The target is calmodulin: MADQLTDEQISEFKEAFSLFDKDGDGCITTKELGTVMRSLGQNPTEAELQDMINEVDADGNGTIDFPEFLNLMARKMKDTDSEEELKEAFRVFDKDQNGFISAAELRHVMTNLGEKLTDEEVDEMIREADVDGDGQINYDEFVKVMMAK

The starting antibody Fv, with each chain numbered sequentially: VH: EVQLLESGGGLVQPGGSLRLSCAASGFDFDDHAMSWVRQAPGKGLEWVSSISKSGDYTYYADSVKGRFTISRDNSKNTLYLQMNSLRAEDTAVYYCARQGPPYRGDGFDMDVWGQGTTVTVSS VL: QAVLTQPASLSASPGASASLTCTLRSGISVGINYIYWYQQKPGSPPQYLLRYFSDSDKQQGSGVPSRFSGSKDASANAGILLISGLQSEDEADYYCMIAHSKKAVFGGGTKLTVL

All structures and binding changes described here come from computation, and none has been measured.

Step 1. What does heavy Y57F with light Y34N do to binding?

Prediction: The pair is predicted to diminish binding greatly. In the starting design, heavy Y57 in CDR-H2 rests against target D23 and T63, while light Y34 in CDR-L1 hydrogen-bonds to target K14 and lies against K14 and F66. The variant cannot be placed reliably on the target. Losing the light-chain ring may be the greater cost, but neither mutation is tested alone.

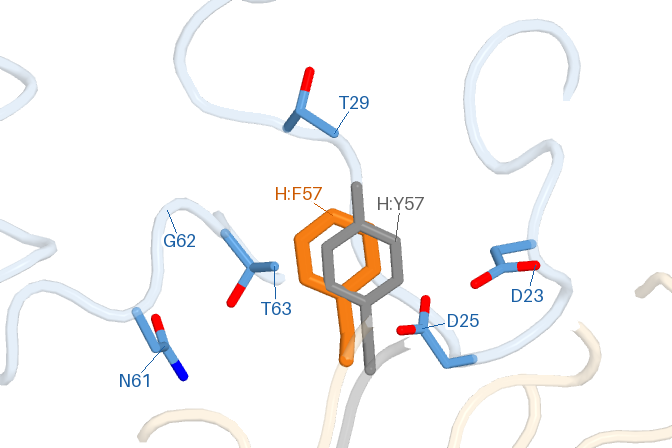
Heavy Y57F near target D23 and T63, with the old side chain gray, the new one orange and target residues blue. Each close-up shows one of several predicted models, with close polar atoms joined by dashes; a bond that most other predictions lack is treated as absent in the text.

Step 2. How does the starting design respond to heavy K53R/Y103E?

Prediction: Its predicted affinity is higher, and both mutations are carried forward. In CDR-H2, arginine keeps the lysine's backbone hydrogen bond and packing with target D23 and also reaches G24. In CDR-H3, heavy 103 still bonds to target K14 through its backbone, and heavy G105 now does too. Glutamate may suit the neighborhood of that positive lysine, though either mutation could be responsible.

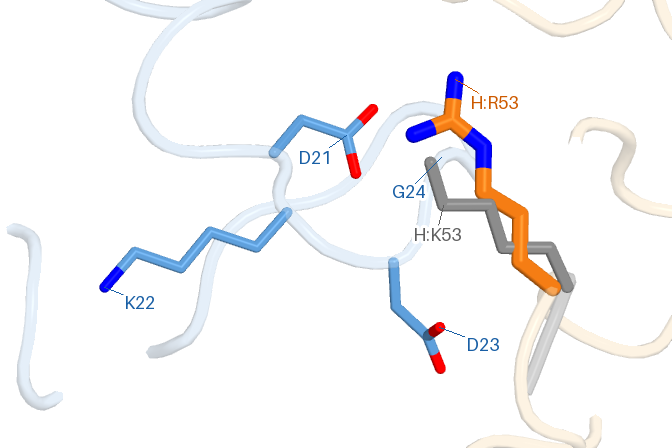
Heavy K53R beside target D21, K22, D23 and G24.

Step 3. What follows from adding heavy G107H and light I32W?

Prediction: Affinity is expected to be sharply reduced relative to the best design so far. Heavy G107 in CDR-H3 only grazes target G26, and light I32 in CDR-L1 meets the target helix around L70. Both replacements are much bulkier, so crowding is plausible, but there is no dependable structure to confirm it.

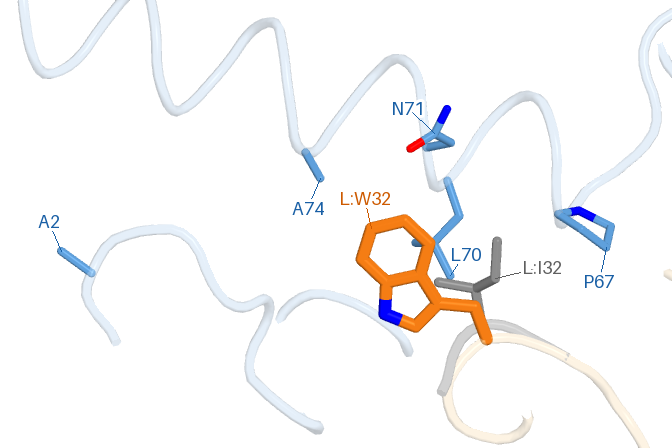
Light I32W near target P67, L70 and N71.

Step 4. Which way does heavy S52N/E103Y move affinity?

Prediction: Predicted affinity is much lower. At heavy 52 in CDR-H2, asparagine retains serine's hydrogen bond to target D23 and its packing with D23 and D25. Nearby, however, heavy S54 loses its backbone bond to D23, and heavy R53 leaves target G24. With tyrosine back at heavy 103, the bond from heavy G105 to target K14 also disappears. The larger asparagine may unsettle a close fit, but its effect cannot be separated from the reversion's.

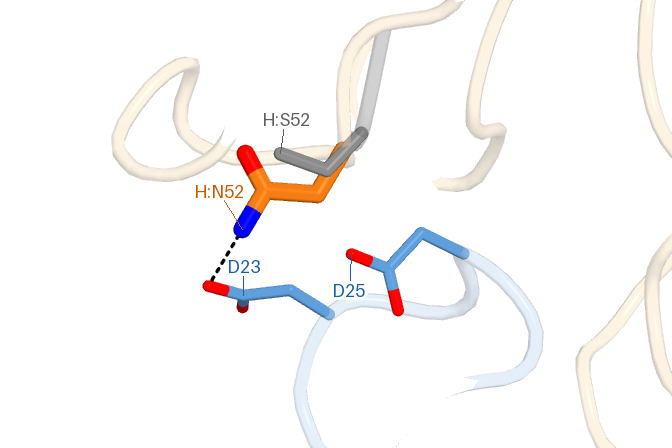
Heavy S52N beside target D23 and D25.

Step 5. How does heavy Y57I fare alongside light G31R?

Prediction: This combination is expected to reduce affinity. Light 31 in CDR-L1, previously without a lasting contact, gains a salt bridge to target D7 and hydrogen bonds to the backbone of D3 and L5. Meanwhile, heavy I57 keeps target T63 but gives up D23, light Y34 loses its bond to target K14, and light-chain contacts with target P67 and L70 thin out. The gains apparently do not repay these losses.

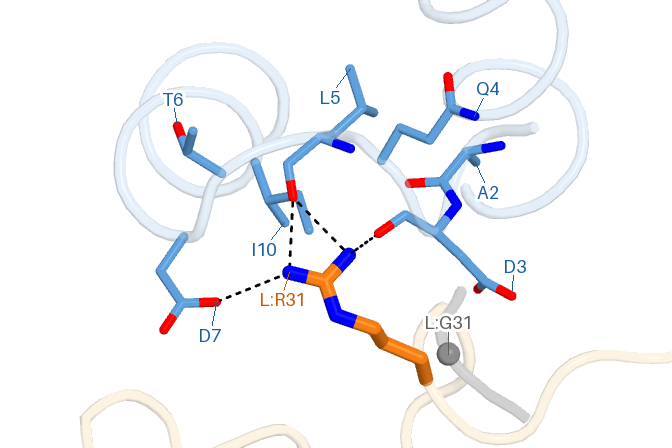
Light G31R near target D3, L5 and D7.

Step 6. What happens with heavy S52R/R53K/Y57G and light S101K?

Prediction: Together they are predicted to diminish binding severely. The mutations put a long side chain where heavy S52 fits against target D23 and D25, undo heavy K53R and remove the heavy Y57 ring. They also lengthen light S101 in CDR-L3, whose backbone bonds to target D65. No trustworthy binding arrangement emerges, so the cause remains open.

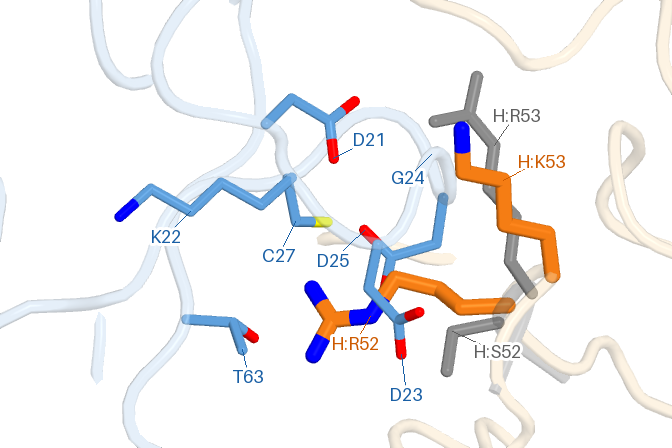
Heavy S52R/R53K laid onto the earlier design's pose, near target D23, G24 and D25.

Step 7. And if only heavy S52R and light S101K are made?

Prediction: Predicted affinity is again far lower, and the complex is again uncertain. This pair is therefore damaging even with heavy R53 and Y57 intact. Positive charge looks attractive beside target D23, D25 and D65, but one or both serine sites may lack room for it.

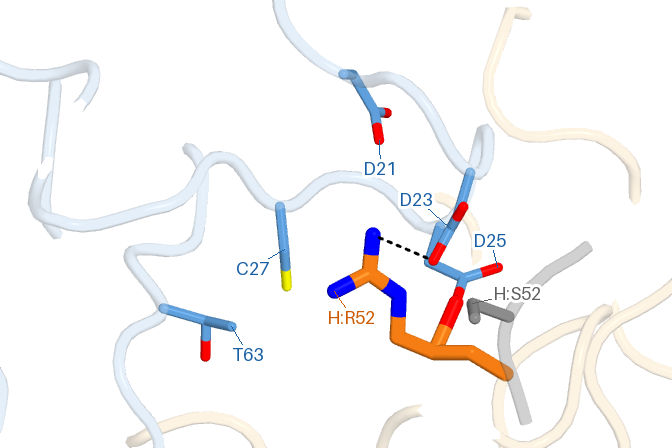
Heavy S52R near target D21, D23 and D25.

Step 8. What is the effect of heavy S52I with light G31M?

Prediction: These mutations are expected to reduce affinity greatly. Isoleucine cannot make serine's side-chain hydrogen bond to target D23, and it brings a branched, nonpolar group next to two carboxylates. Methionine adds bulk at light 31, which has no stable contact to begin with. Heavy 52 is the likelier culprit, although no reliable structure supports that inference.

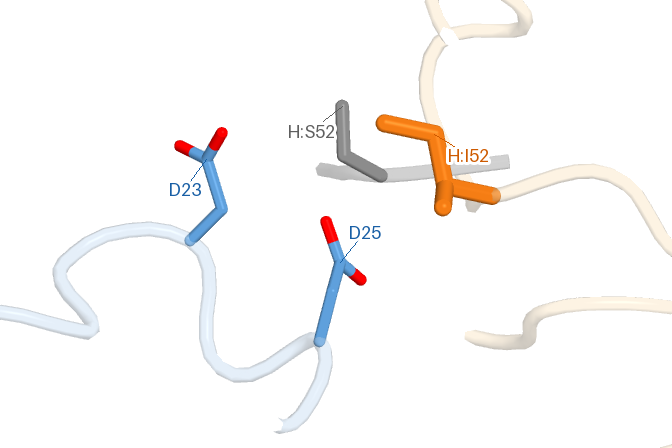
Heavy S52I beside target D23 and D25.

Step 9. How does the design respond to heavy D56E/Y57R/R104F with light S54N?

Prediction: The set is predicted to boost binding, and all four mutations join the best design so far. Heavy R57 trades tyrosine's packing for salt bridges to target D21 and D25 and a hydrogen bond to the backbone of C27, a natural match for this acidic loop. In CDR-L2, light N54 hydrogen-bonds to target D7, which serine hardly reaches.

Heavy E56 remains near the like charge of target D23, heavy 104 still only brushes target K14, and light K102 loses some packing. The new polar contacts are the likeliest source of the gain.

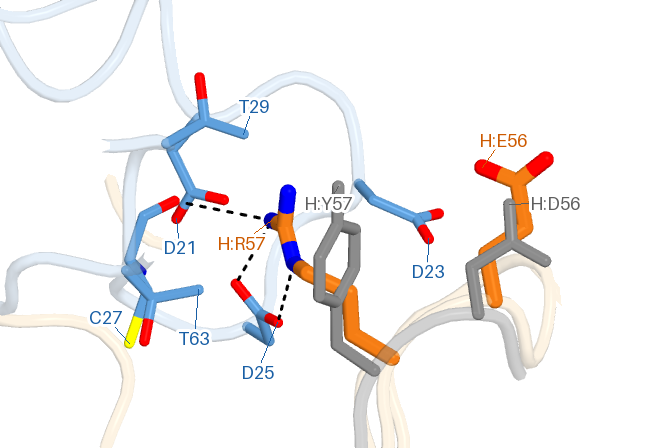
Heavy D56E/Y57R near target D21, D23, D25 and C27.

Step 10. What does light R51Y/F53M do?

Prediction: It is expected to enhance affinity, and both mutations are kept. Light R51, a framework residue, holds a positive charge close to target K14, so a neutral tyrosine that scarcely meets the lysine probably relieves repulsion. Light M53 in CDR-L2 keeps phenylalanine's hydrophobic contact with target I10 but not L70. Elsewhere, heavy F108 and light K102 gain packing with target D65 and light N54 with target D7, while light I32 leaves target P67.

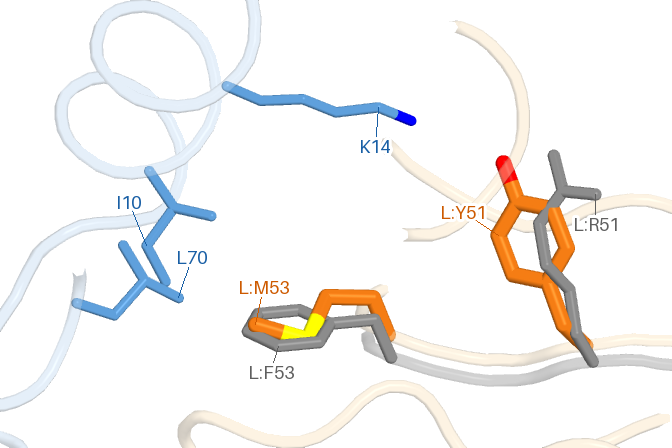
Light R51Y/F53M near target I10, K14 and L70.

Step 11. Where does affinity go with heavy S54H and light S29N/I32L/K102Y?

Prediction: Predicted affinity is lower. Light K102 in CDR-L3 lies along target C27, T63 and D65, bonds to the backbone of V56 and T63, and forms a salt bridge with E68. Tyrosine keeps the backbone bond to target D65 but otherwise turns to D59 and N61. The other mutated positions retain their contacts, which points to the lost lysine as the probable cause.

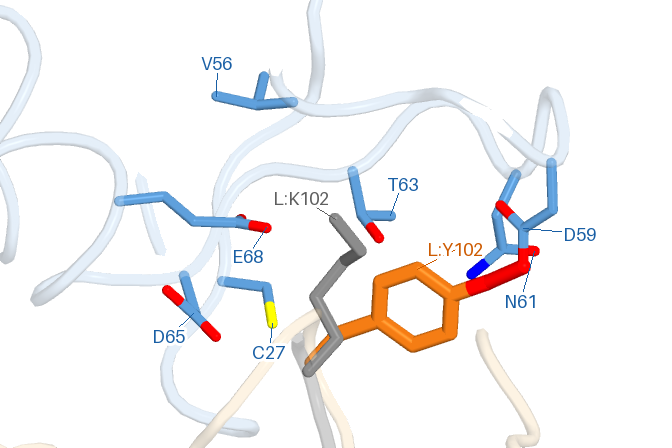
Light K102Y among target D59, N61, T63, D65 and E68.

Step 12. What comes of heavy R57I/F104Q with light N54S/A104S?

Prediction: These changes are predicted to diminish binding. Heavy I57 touches target T63 but cannot replace arginine's salt bridges to D21 and D25, and light S54 gives up the hydrogen bond to target D7. Heavy 104 and light 104 make little or no contact before or after, so the lost polar interactions seem to matter more.

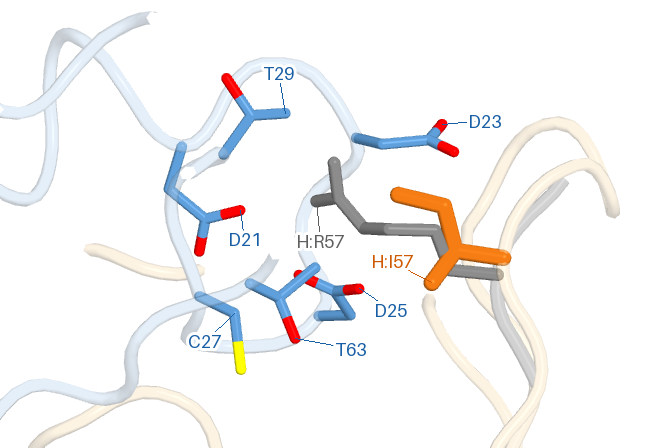
Heavy R57I near target D21, D25 and T63.

Step 13. How does heavy F108Y fare with light N54D/S101K/K102R?

Prediction: A large reduction in affinity is expected. Light D54 puts a negative charge beside target D7 in place of a hydrogen bond, and heavy Y108 in CDR-H3 keeps target G26 but loses D65. Light D57 also loses its salt bridge to target K14. Light K101 gains a backbone bond to target D65, and light R102 adds a salt bridge to target D59 while dropping the bond to T63. Repulsion at target D7 plausibly contributes, though no mutation is isolated.

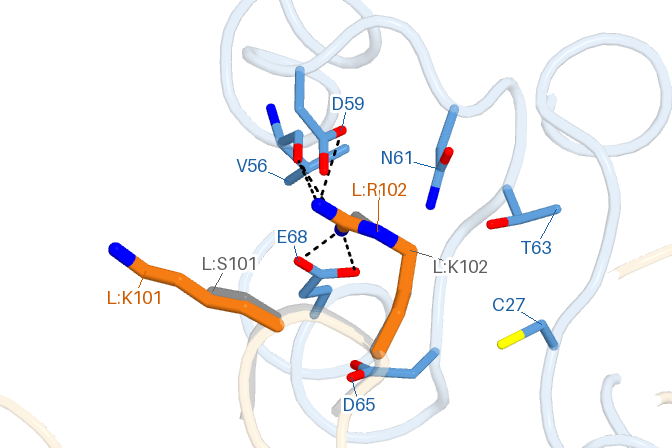
Light S101K/K102R near target D59, T63, D65 and E68.

Step 14. What do heavy R57I and light N54S do as a pair?

Prediction: Predicted affinity is lower than for the best design so far. As in step 12, the salt bridges to target D21 and D25 and the hydrogen bonds to C27 and D7 vanish. The decline needs no mutation at either position 104, which supports the value of heavy R57, light N54 or both.

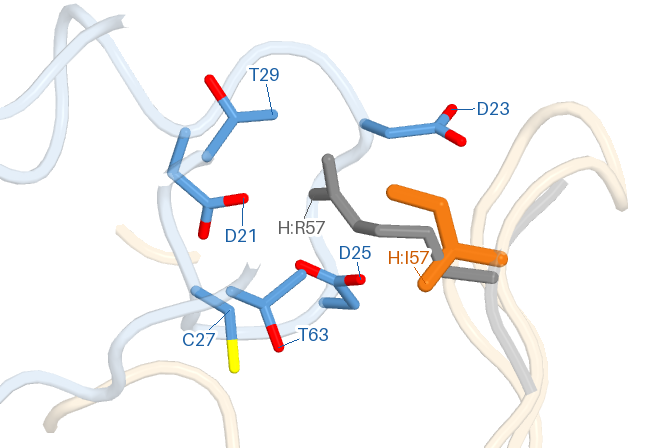
Heavy R57I beside target D21, D25, C27 and T63.

Step 15. What is the result of heavy A33G/G107N?

Prediction: The pair is expected to reduce affinity. Glycine at heavy 33 in CDR-H1 removes the methyl group that rests on target D25. Heavy N107 gains packing with target G26, but heavy R53 and P102 lose target G24, and heavy R57 loses its salt bridge to target D21. A gap at one site and added bulk at the other may shift the hold on this loop.

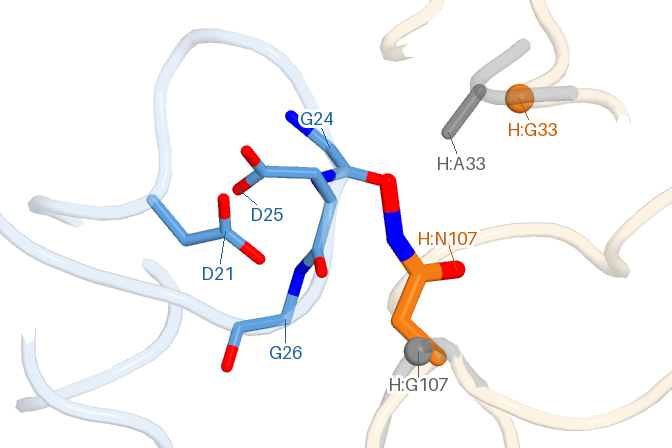
Heavy A33G/G107N near target D21, G24, D25 and G26.

Step 16. How does binding change with heavy G107T and light S29V/N33I/K102W?

Prediction: Binding is predicted to diminish steeply. Tryptophan at light 102 cannot supply lysine's salt bridge to target E68, and threonine enlarges heavy 107 beside target G26. Light S29 and N33 in CDR-L1 only skim target D3 and P67 beforehand. The first two changes look more costly, but the modelled complex is too uncertain to tell.

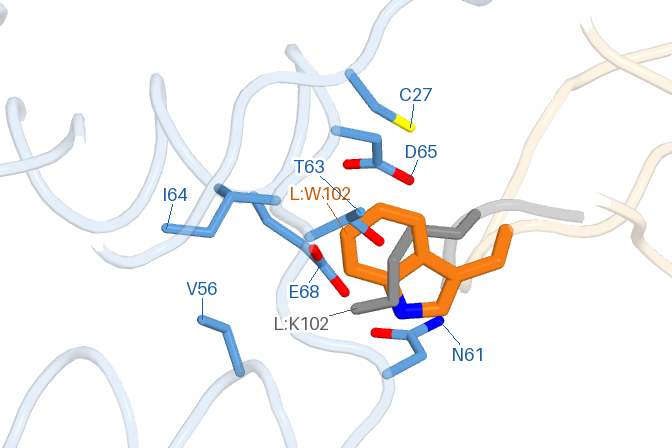
Light K102W near target V56, T63, D65 and E68.

Step 17. What about heavy S52R with light S101R?

Prediction: Predicted affinity is much lower. Heavy R52 bonds to the backbone of target D25 but abandons serine's hydrogen bond to D23. Heavy R53 rearranges its bonds to the same loop, and heavy A33 loses target D25. Light R101 makes only glancing contacts, including target D65 and E68. This fits the idea that a large residue at heavy 52 displaces its neighbors.

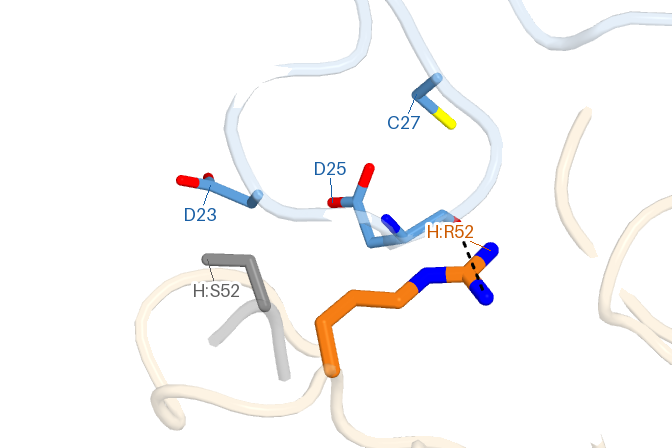
Heavy S52R beside target D23, D25 and C27.

The best design overall comes from step 10 and carries heavy K53R/D56E/Y57R/Y103E/R104F and light R51Y/F53M/S54N. Its predicted affinity is much higher than the starting design's, and its interface is modelled with confidence.

Its sequence: VH: EVQLLESGGGLVQPGGSLRLSCAASGFDFDDHAMSWVRQAPGKGLEWVSSISRSGERTYYADSVKGRFTISRDNSKNTLYLQMNSLRAEDTAVYYCARQGPPEFGDGFDMDVWGQGTTVTVSS VL: QAVLTQPASLSASPGASASLTCTLRSGISVGINYIYWYQQKPGSPPQYLLYYMNDSDKQQGSGVPSRFSGSKDASANAGILLISGLQSEDEADYYCMIAHSKKAVFGGGTKLTVL

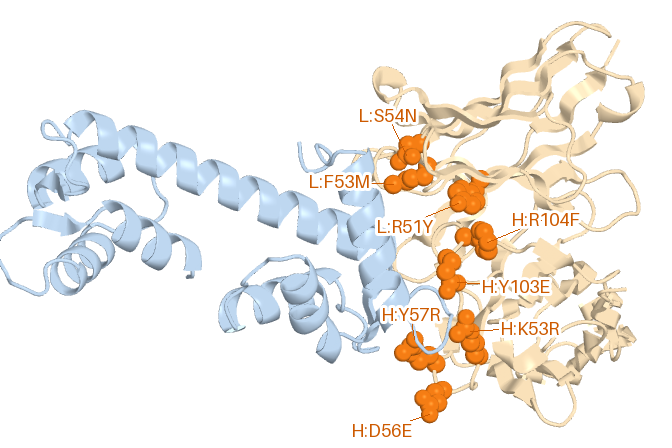
The final complex, with the target pale blue, the binder pale orange and side chains that differ from the start as orange spheres.

Against calmodulin's acidic loop from D21 to G26, the predictions favor arginine at heavy 53 and 57, with small residues close by: alanine at heavy 33, serine at heavy 52 and glycine at heavy 107. Heavy S54 and Y59 supply further hydrogen bonds, and heavy P102 and F108 add packing. At light 102 they favor lysine, which reaches both the target backbone and target E68.

Along the target helix bearing D7, I10 and K14, the preferred design has a neutral hydrogen-bonding residue at light 54, a hydrophobic one at light 53 and an uncharged one at light 51. Light Y34, light D57 and the heavy CDR-H3 backbone surround target K14.

Although every mutation is tried in combination, the predictions argue against enlarging heavy 52 or 107, putting an aromatic residue at light 102 or a long basic one at light 101, and placing like charges beside target D7 or K14. Positive charge appears to help on this acidic target only where it fits without disturbing existing contacts.